A nanobody against a coiled-coil protein from Saprospirales

The binder covers two helical stretches of a coiled coil domain-containing protein from a Saprospirales bacterium. The surface is rich in glutamate and lysine, with a few hydrophobic side chains among them. Every structure and outcome described here is computed, and none has been measured.

The target sequence is: MDRDEFKSKAKKQINELFDRIEELEKKQEEVKHTADKKYEEQLKKLKEEKSMLKKRYEELEDVAEERWDEARDAFNKSADSFQKGFNELASIVRL

The starting nanobody is: QVQLQESGGGLVQPGGSLRLSCAASGRDFSIYTMSWFRQAPGKEREFVATAGSASGSTFYADSVQGRFTVSRDNAKNTVYLQMNSLKPEDTAVYYCAIGLGIRDESDMDYWGQGTQVTVSS

This is the structural model for those sequences.
Amino acid sequence: MDRDEFKSKAKKQINELFDRIEELEKKQEEVKHTADKKYEEQLKKLKEEKSMLKKRYEELEDVAEERWDEARDAFNKSADSFQKGFNELASIVRL
Amino acid sequence: QVQLQESGGGLVQPGGSLRLSCAASGRDFSIYTMSWFRQAPGKEREFVATAGSASGSTFYADSVQGRFTVSRDNAKNTVYLQMNSLKPEDTAVYYCAIGLGIRDESDMDYWGQGTQVTVSS
Repeated sequence: MDRDEFKSKAKKQINELFDRIEELEKKQEEVKHTADKKYEEQLKKLKEEKSMLKKRYEELEDVAEERWDEARDAFNKSADSFQKGFNELASIVRL
Repeated sequence: QVQLQESGGGLVQPGGSLRLSCAASGRDFSIYTMSWFRQAPGKEREFVATAGSASGSTFYADSVQGRFTVSRDNAKNTVYLQMNSLKPEDTAVYYCAIGLGIRDESDMDYWGQGTQVTVSS
């Protein structure tokens, strides 16, 4: 997969991941009660992962050819970490 | 270079309506949220509303829920705030913000200069 193709797929992946957390937050607000402490702590952690994933994506745009594999692998690792964090948050709200 | 340009502020009577706009340029904002904050004289800046990144999800402060509607037009890189049933308590400078946050101003990367909204008889 070339760099431009990967960047395009990475942007689509970020949009999908961020959309899922936004949808979950909206559903939680529609239940109309204050989220418990566990949810808020996990949400805070997930927001940190969101910021890191954005940074890894932005690095893909500027990285030199010789560091491309490293930047790509860092993005993939960050996306995986975000997905795991989201799954934990989702399990909390299904209680 | 990112630029945010706000418009639509002004003076309105209680019960009236205003529509704010914020046109953004300089980057692809599709992964970002677009938000409105406000600051009344002598008070801390507070969250008003956010339009989510890709999903069309919207989020509101309790004080404006049901009266304000946030929306965005990704083709124009523009976020809007329709403000109905305005009250004197809505008087503030309204700021456009873009970032990854929903409600937390510390998660916003870019800010506009603000537009004054005054609700007075």

Residues are numbered sequentially along each chain, without an antibody numbering scheme. Every swap is made in the binder, on the working design, meaning the best so far.

At the start, the binder's CDR1 loop reaches the target's Lys11, Ile14, Lys54 and Glu58. CDR2 lies against the target's Glu22 and Lys26, and CDR3 spans both stretches.

Round one changes serine 30 to tyrosine, glycine 52 to aspartate and serine 57 to asparagine, and the binder is predicted to fall far short of the working design. The original residues only graze the target, and the variant has no reliable bound structure. Asp52 might be repelled by the target's Glu22, but its effect cannot be separated from the others.

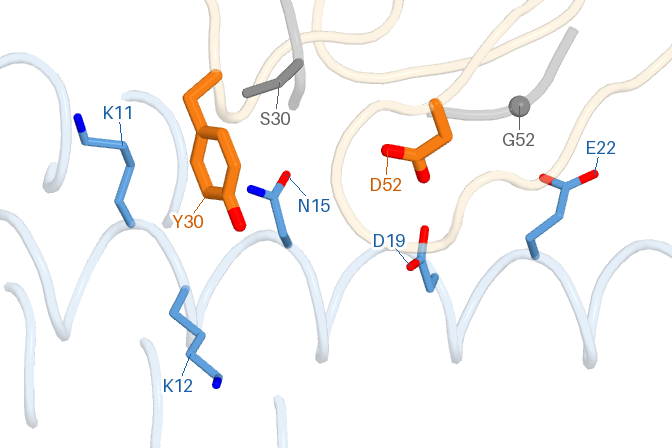
Serine 30 to tyrosine and glycine 52 to aspartate, with old side chains gray, new ones orange and the target's Lys11, Asn15, Asp19 and Glu22 blue. These views use one predicted model apiece and draw its polar contacts as dashes; some don't hold up in repeat predictions, and the text doesn't count them.

With serine 30 to leucine and tyrosine 32 to asparagine, round two is expected to grip far more loosely. No dependable pose emerges. The binder's Tyr32 rests on the target's Lys54 and hydrogen-bonds to Glu58, and asparagine is probably too short to do both, though Leu30 may share the blame.

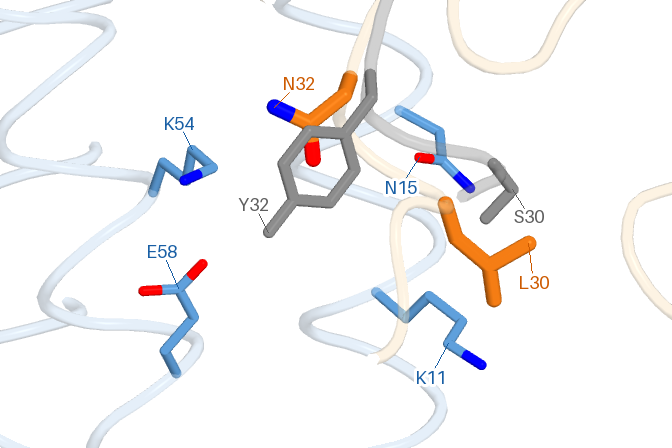
Serine 30 to leucine and tyrosine 32 to asparagine, beside the target's Lys11, Asn15, Lys54 and Glu58.

Round three pairs serine 30 to glutamine with leucine 100 to isoleucine, and the computed effect is favorable. Where serine scarcely reaches, Gln30 packs against and hydrogen-bonds to the target's Lys11. In CDR3, Ile100 keeps leucine's backbone hydrogen bond to the target's Lys50 and its packing on Lys50 and Lys54, and adds Ser51. Either could help, and both enter the working design.

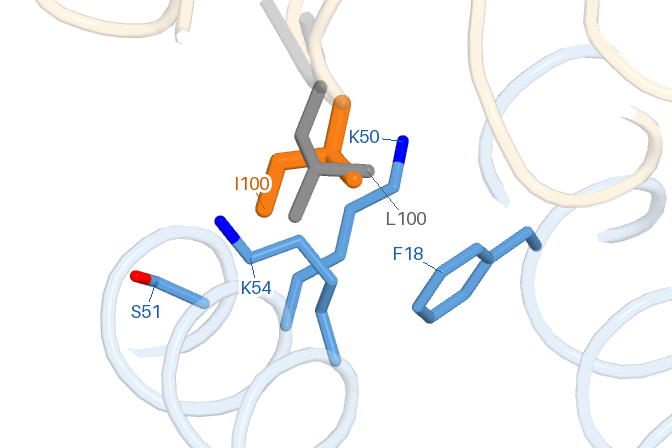
Leucine 100 to isoleucine, with the target's Phe18, Lys50, Ser51 and Lys54.

In round four, threonine 33 to proline, serine 53 to arginine and alanine 54 to valine give much lower predicted affinity. Arg53 forms salt bridges with the target's Asp19 and Glu22, but Val54 withdraws from Asp19, and the binder's Ser55 loses its backbone hydrogen bond there. Pro33, like threonine, hardly meets the target. The new salt bridges may come at the expense of the loop's fit.

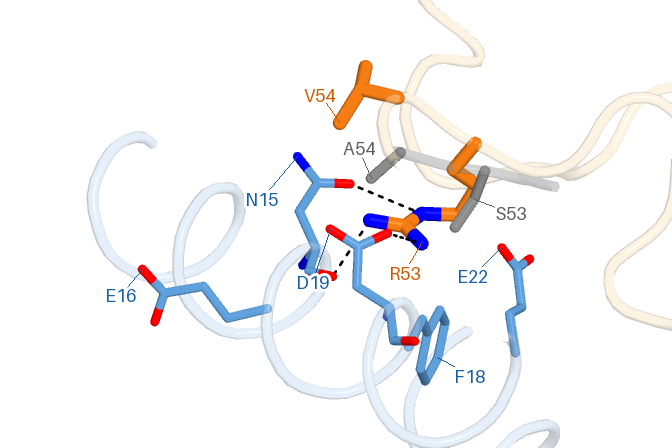
Serine 53 to arginine and alanine 54 to valine, near the target's Asn15, Phe18, Asp19 and Glu22.

Round five takes alanine 54 to histidine, and this binder is expected to bind more avidly. Alanine merely rests on the target's Asp19, whereas histidine hydrogen-bonds to it and also packs against Asn15. The binder's Ser55 gains a hydrogen bond to Glu22, although its Phe59 loses packing there. A compact polar ring seems to suit this patch, and His54 is carried forward.

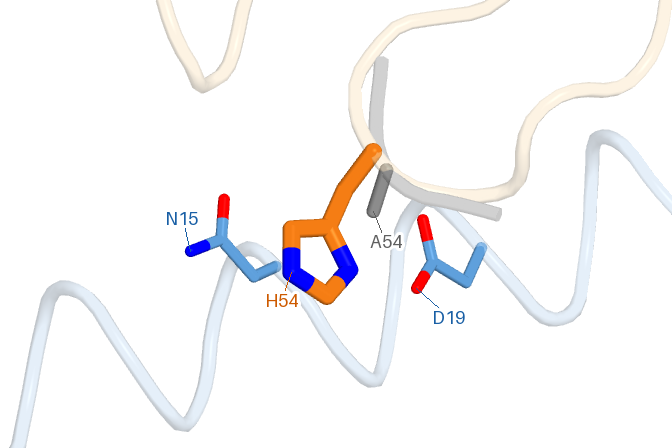
Alanine 54 to histidine, against the target's Asn15 and Asp19.

Round six, histidine 54 to tyrosine with threonine 58 to tryptophan, is predicted to underperform badly. Tyr54 keeps the target's Asn15 but loses Asp19, and Trp58 lacks threonine's backbone hydrogen bond to the target's Lys26. The binder's Ser55 and Phe59 also lose contacts, suggesting that the added bulk displaces CDR2.

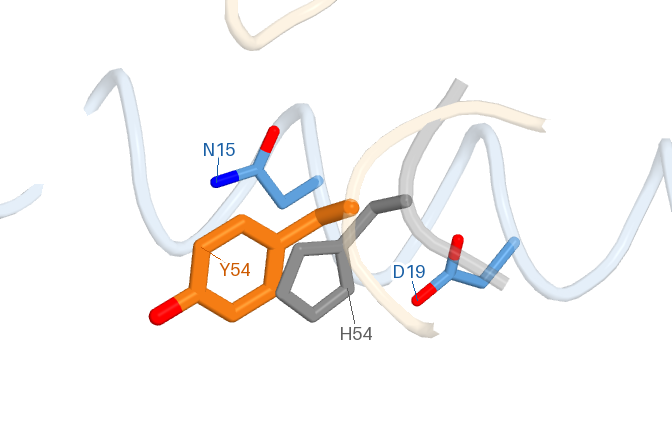
Histidine 54 to tyrosine, beside the target's Asn15 and Asp19.

Once round seven changes isoleucine 31 to asparagine, isoleucine 100 to tyrosine and isoleucine 102 to arginine, the modelled grip is far looser. The variant cannot be placed with confidence. Ile31 normally packs on the target's Ile14 and Tyr57, a hydrophobic contact that asparagine would probably make poorly, but any of the three could be responsible.

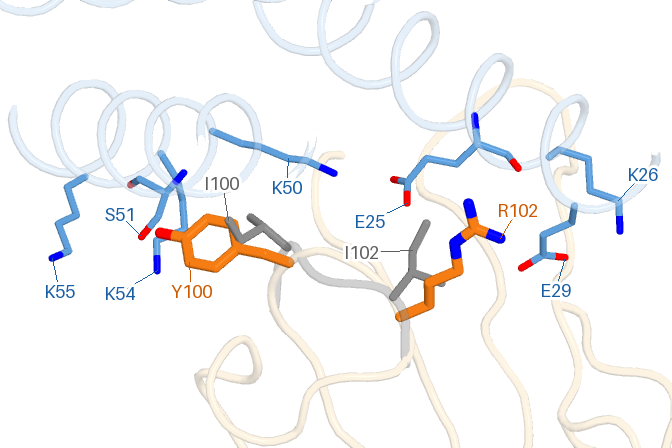
Isoleucine 100 to tyrosine and isoleucine 102 to arginine, laid onto the earlier design's pose near the target's Glu25, Glu29, Lys50 and Lys54.

For round eight, arginine 27 to serine with isoleucine 100 to leucine, the prediction is strongly unfavorable. There is no convincing complex to inspect. Serine cannot reproduce Arg27's salt bridge to the target's Glu58, and leucine changes the shape presented to the target's Ser51.

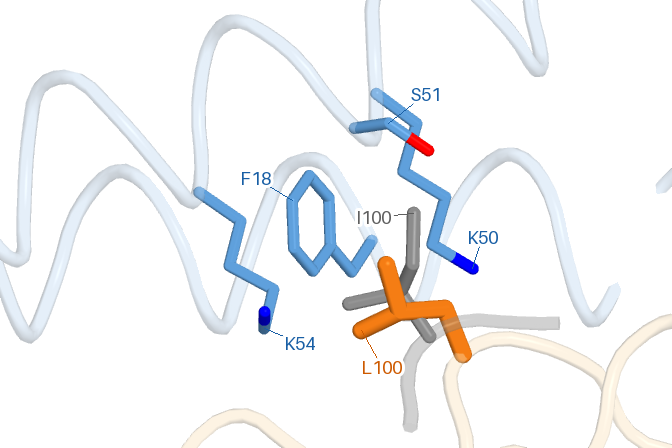
Isoleucine 100 to leucine, with the target's Lys50, Ser51 and Lys54.

Round nine changes aspartate 109 to alanine, and predicted affinity is much lower. Asp109 forms a salt bridge with the target's Lys54 while sitting near the like-charged Glu58. Alanine removes both interactions and leaves no trustworthy pose, so the attraction presumably outweighs the repulsion.

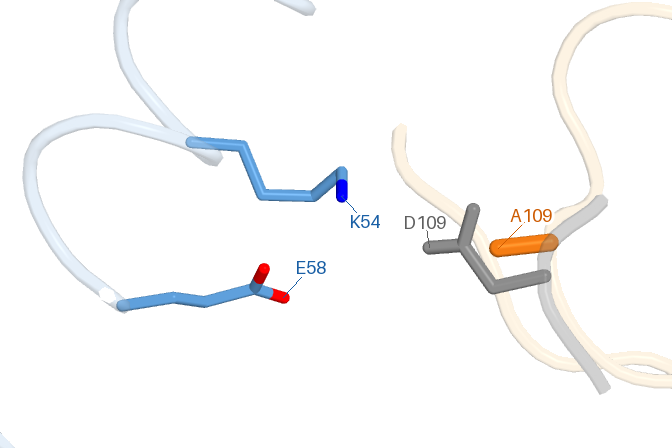
Aspartate 109 to alanine, near the target's Lys54 and Glu58.

With glycine 52 to leucine, serine 53 to proline and histidine 54 to serine, round ten's binder is expected to bind far less avidly. Its placement is uncertain. Proline has neither the hydroxyl nor the backbone NH that serine can offer the target's Glu22, and the histidine that meets Asp19 disappears too.

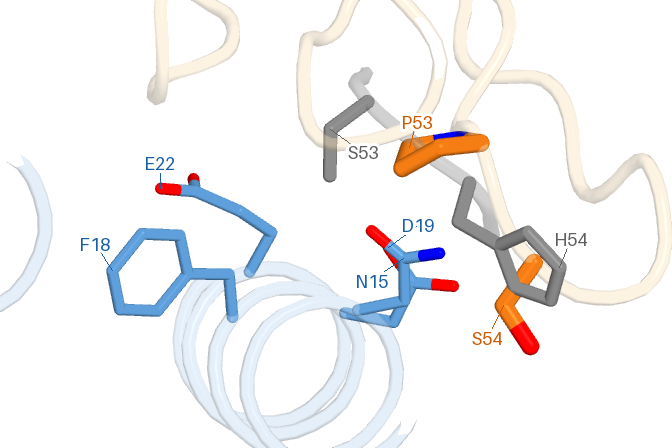
Histidine 54 to serine and serine 53 to proline, with the target's Asn15, Asp19 and Glu22.

Round eleven tests isoleucine 100 to leucine alone, and the binder is predicted to trail the working design by a wide margin. No reliable pose remains, so this swap could account for round eight by itself. Isoleucine branches closer to the backbone and may fit better against the target's Lys50, Ser51 and Lys54. Yet the starting design does have a pose with leucine, so the contacts do not fully explain the drop.

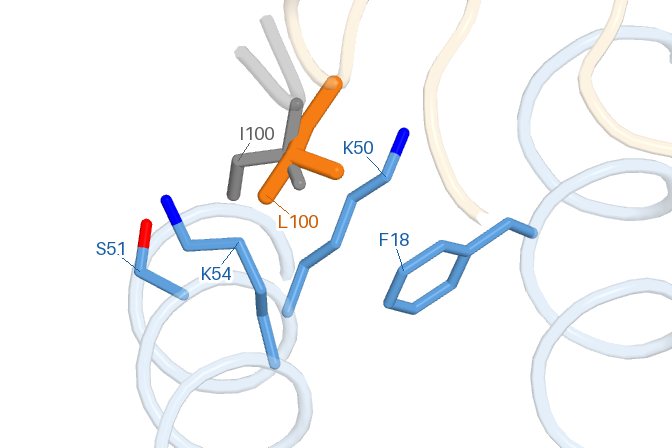
Isoleucine 100 to leucine, beside the target's Phe18, Lys50, Ser51 and Lys54.

After serine 57 to glycine in round twelve, the expected grip is looser. Serine only brushes the target's Glu22, Glu23 and Lys26, and glycine makes no lasting contact. The binder's Ser55 and Thr58 lose hydrogen bonds to the target's Glu22 and Lys26, respectively, perhaps because glycine makes the loop more flexible.

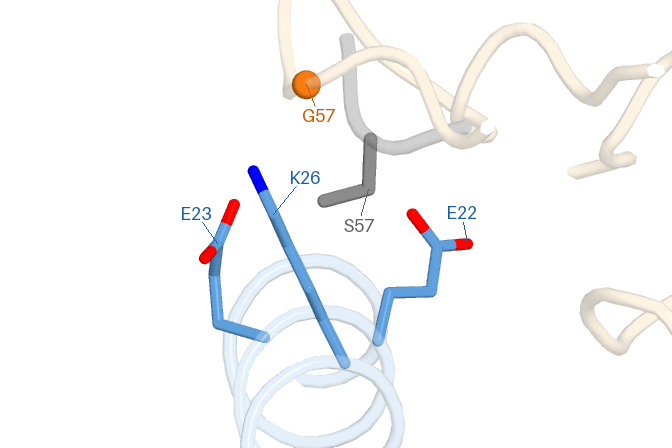
Serine 57 to glycine, near the target's Glu22, Glu23 and Lys26.

Round thirteen tries isoleucine 100 to glutamate, and the computed verdict is very unfavorable. Glutamate gains a salt bridge to the target's Lys54 and a hydrogen bond to Ser51, but stops packing on Lys50, and the binder's Ser55 loses its hydrogen bond to Glu22. Stripping water from a charged group may cost more than the new bonds return.

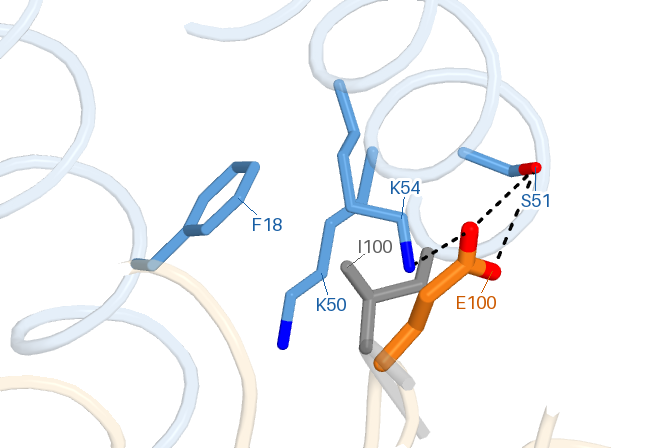
Isoleucine 100 to glutamate, with the target's Lys50, Ser51 and Lys54.

In round fourteen, arginine 27 to histidine, aspartate 28 to asparagine and serine 57 to tyrosine yield higher predicted affinity. His27 trades a salt bridge with the target's Glu58 for a hydrogen bond, and Asn28 gives up the bridge to Lys11. The binder's Tyr57 hydrogen-bonds to the target's Glu23 and packs on Glu23 and Lys26, while its Ile31 gains the target's Phe18 and Lys54. The tyrosine is a plausible source of the gain, but it is not tested alone, and all three swaps join the working design.

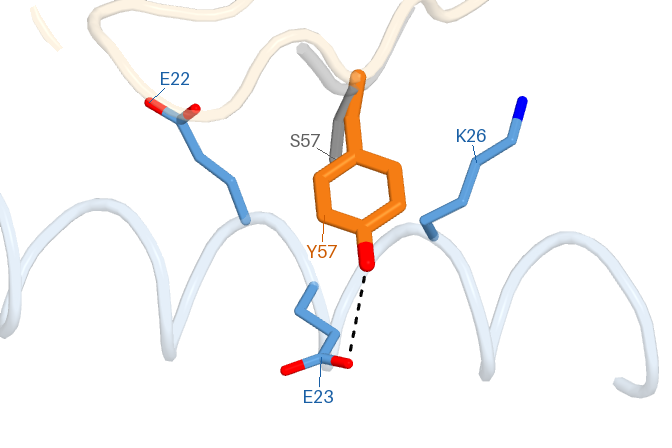
Serine 57 to tyrosine, against the target's Glu22, Glu23 and Lys26.

Round fifteen combines glycine 52 to tyrosine with serine 53 to glycine, and the binder is expected to bind much less avidly. No credible pose is found. Glycine removes the hydroxyl that bonds to the target's Glu22, and tyrosine may crowd the same spot.

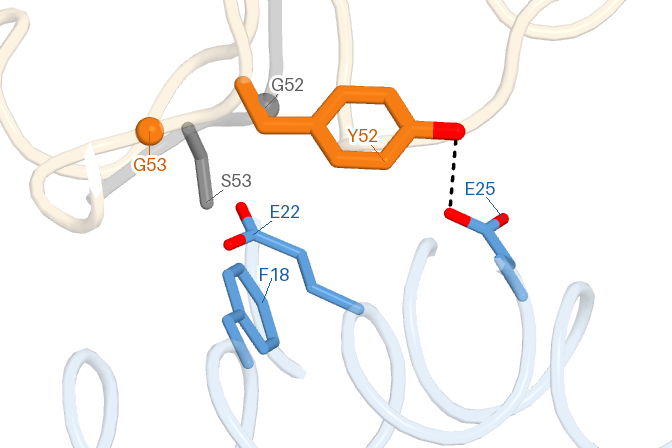
Serine 53 to glycine and glycine 52 to tyrosine, near the target's Phe18, Glu22 and Glu25.

Round sixteen, phenylalanine 59 to methionine, is predicted to perform far below the working design. Phe59 lies across the target's Glu22, Glu25 and Lys26, whose side chains have nonpolar stems despite their charged tips. Methionine gives no dependable complex, suggesting that a flat, rigid ring matters here.

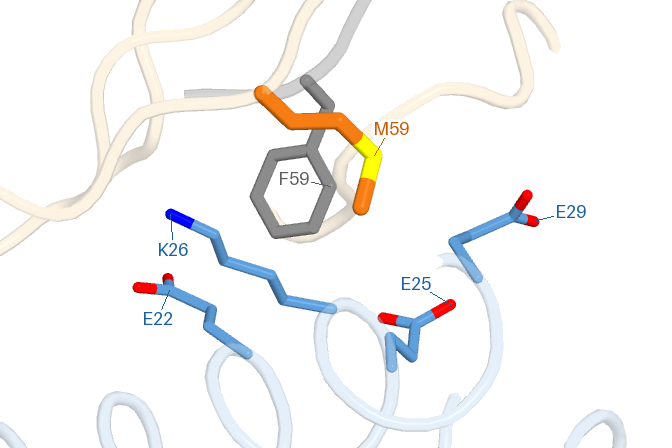
Phenylalanine 59 to methionine, with the target's Glu22, Glu25 and Lys26.

With phenylalanine 59 to leucine and isoleucine 100 to methionine, round seventeen has a far looser modelled grip. Again the pose is unresolved. Both swaps stay hydrophobic but alter shape at sites already seen to be sensitive.

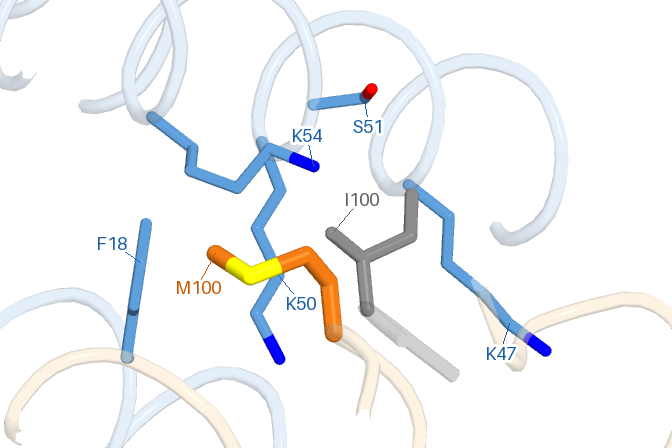
Isoleucine 100 to methionine, beside the target's Lys50, Ser51 and Lys54.

Round eighteen changes tyrosine 57 to glycine and isoleucine 102 to aspartate, and the prediction is sharply unfavorable. The variant has no reliable placement. Glycine removes the ring that meets the target's Glu23 and Lys26, while aspartate would put a negative charge where isoleucine packs on the target's Glu25.

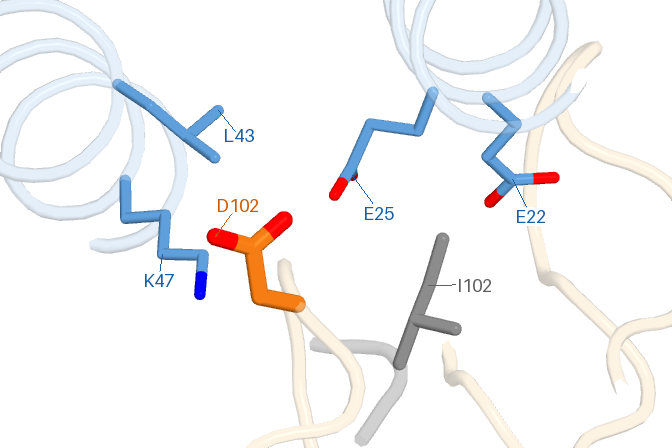
Isoleucine 102 to aspartate, laid onto the earlier design's pose near the target's Glu22, Glu25 and Lys47.

The best design overall comes from round fourteen and carries His27, Asn28, Gln30, His54, Tyr57 and Ile100. It is predicted to bind far better than the starting nanobody, with a confidently modelled interface.

Its sequence is: QVQLQESGGGLVQPGGSLRLSCAASGHNFQIYTMSWFRQAPGKEREFVATAGSHSGYTFYADSVQGRFTVSRDNAKNTVYLQMNSLKPEDTAVYYCAIGIGIRDESDMDYWGQGTQVTVSS

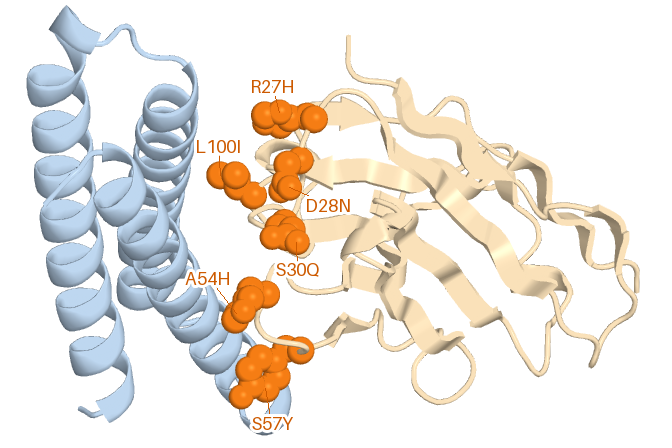
The final complex, with the target pale blue, the binder pale orange and the side chains that differ from the start as orange spheres.

Against this target, the predictions favor polar side chains in CDR2 along the acidic stretch: the binder's His54 for Asp19, and Ser53 and Ser55 for Glu22. They favor aromatic rings at binder positions 57 and 59, lying on the target's Glu23, Glu25 and Lys26. On the other stretch, they favor the binder's Ile100 against Lys50, Ser51 and Lys54, and its Asp109 paired with Lys54. Single swaps give the clearest support for His54, Phe59, Ile100 and Asp109.

With less direct evidence, the modelled interface also uses the binder's hydrophobic Ile31 on the target's Ile14 and Phe18, and hydrogen bonds from its Gln30 to Lys11 and from its His27 and Tyr32 to Glu58. Salt bridges join the binder's Arg103 to the target's Glu25 and Glu29, and its Asp104 and Asp107 to Lys47.

The predictions argue against glycine at binder position 57, losing the ring at 59 or the charge at 109, and replacing Ile100, even with leucine. Replacing Gly52 or Ser53 also fares poorly, though only in combinations. Even on this highly charged surface, a new salt bridge does not appear to make up for a poorer fit.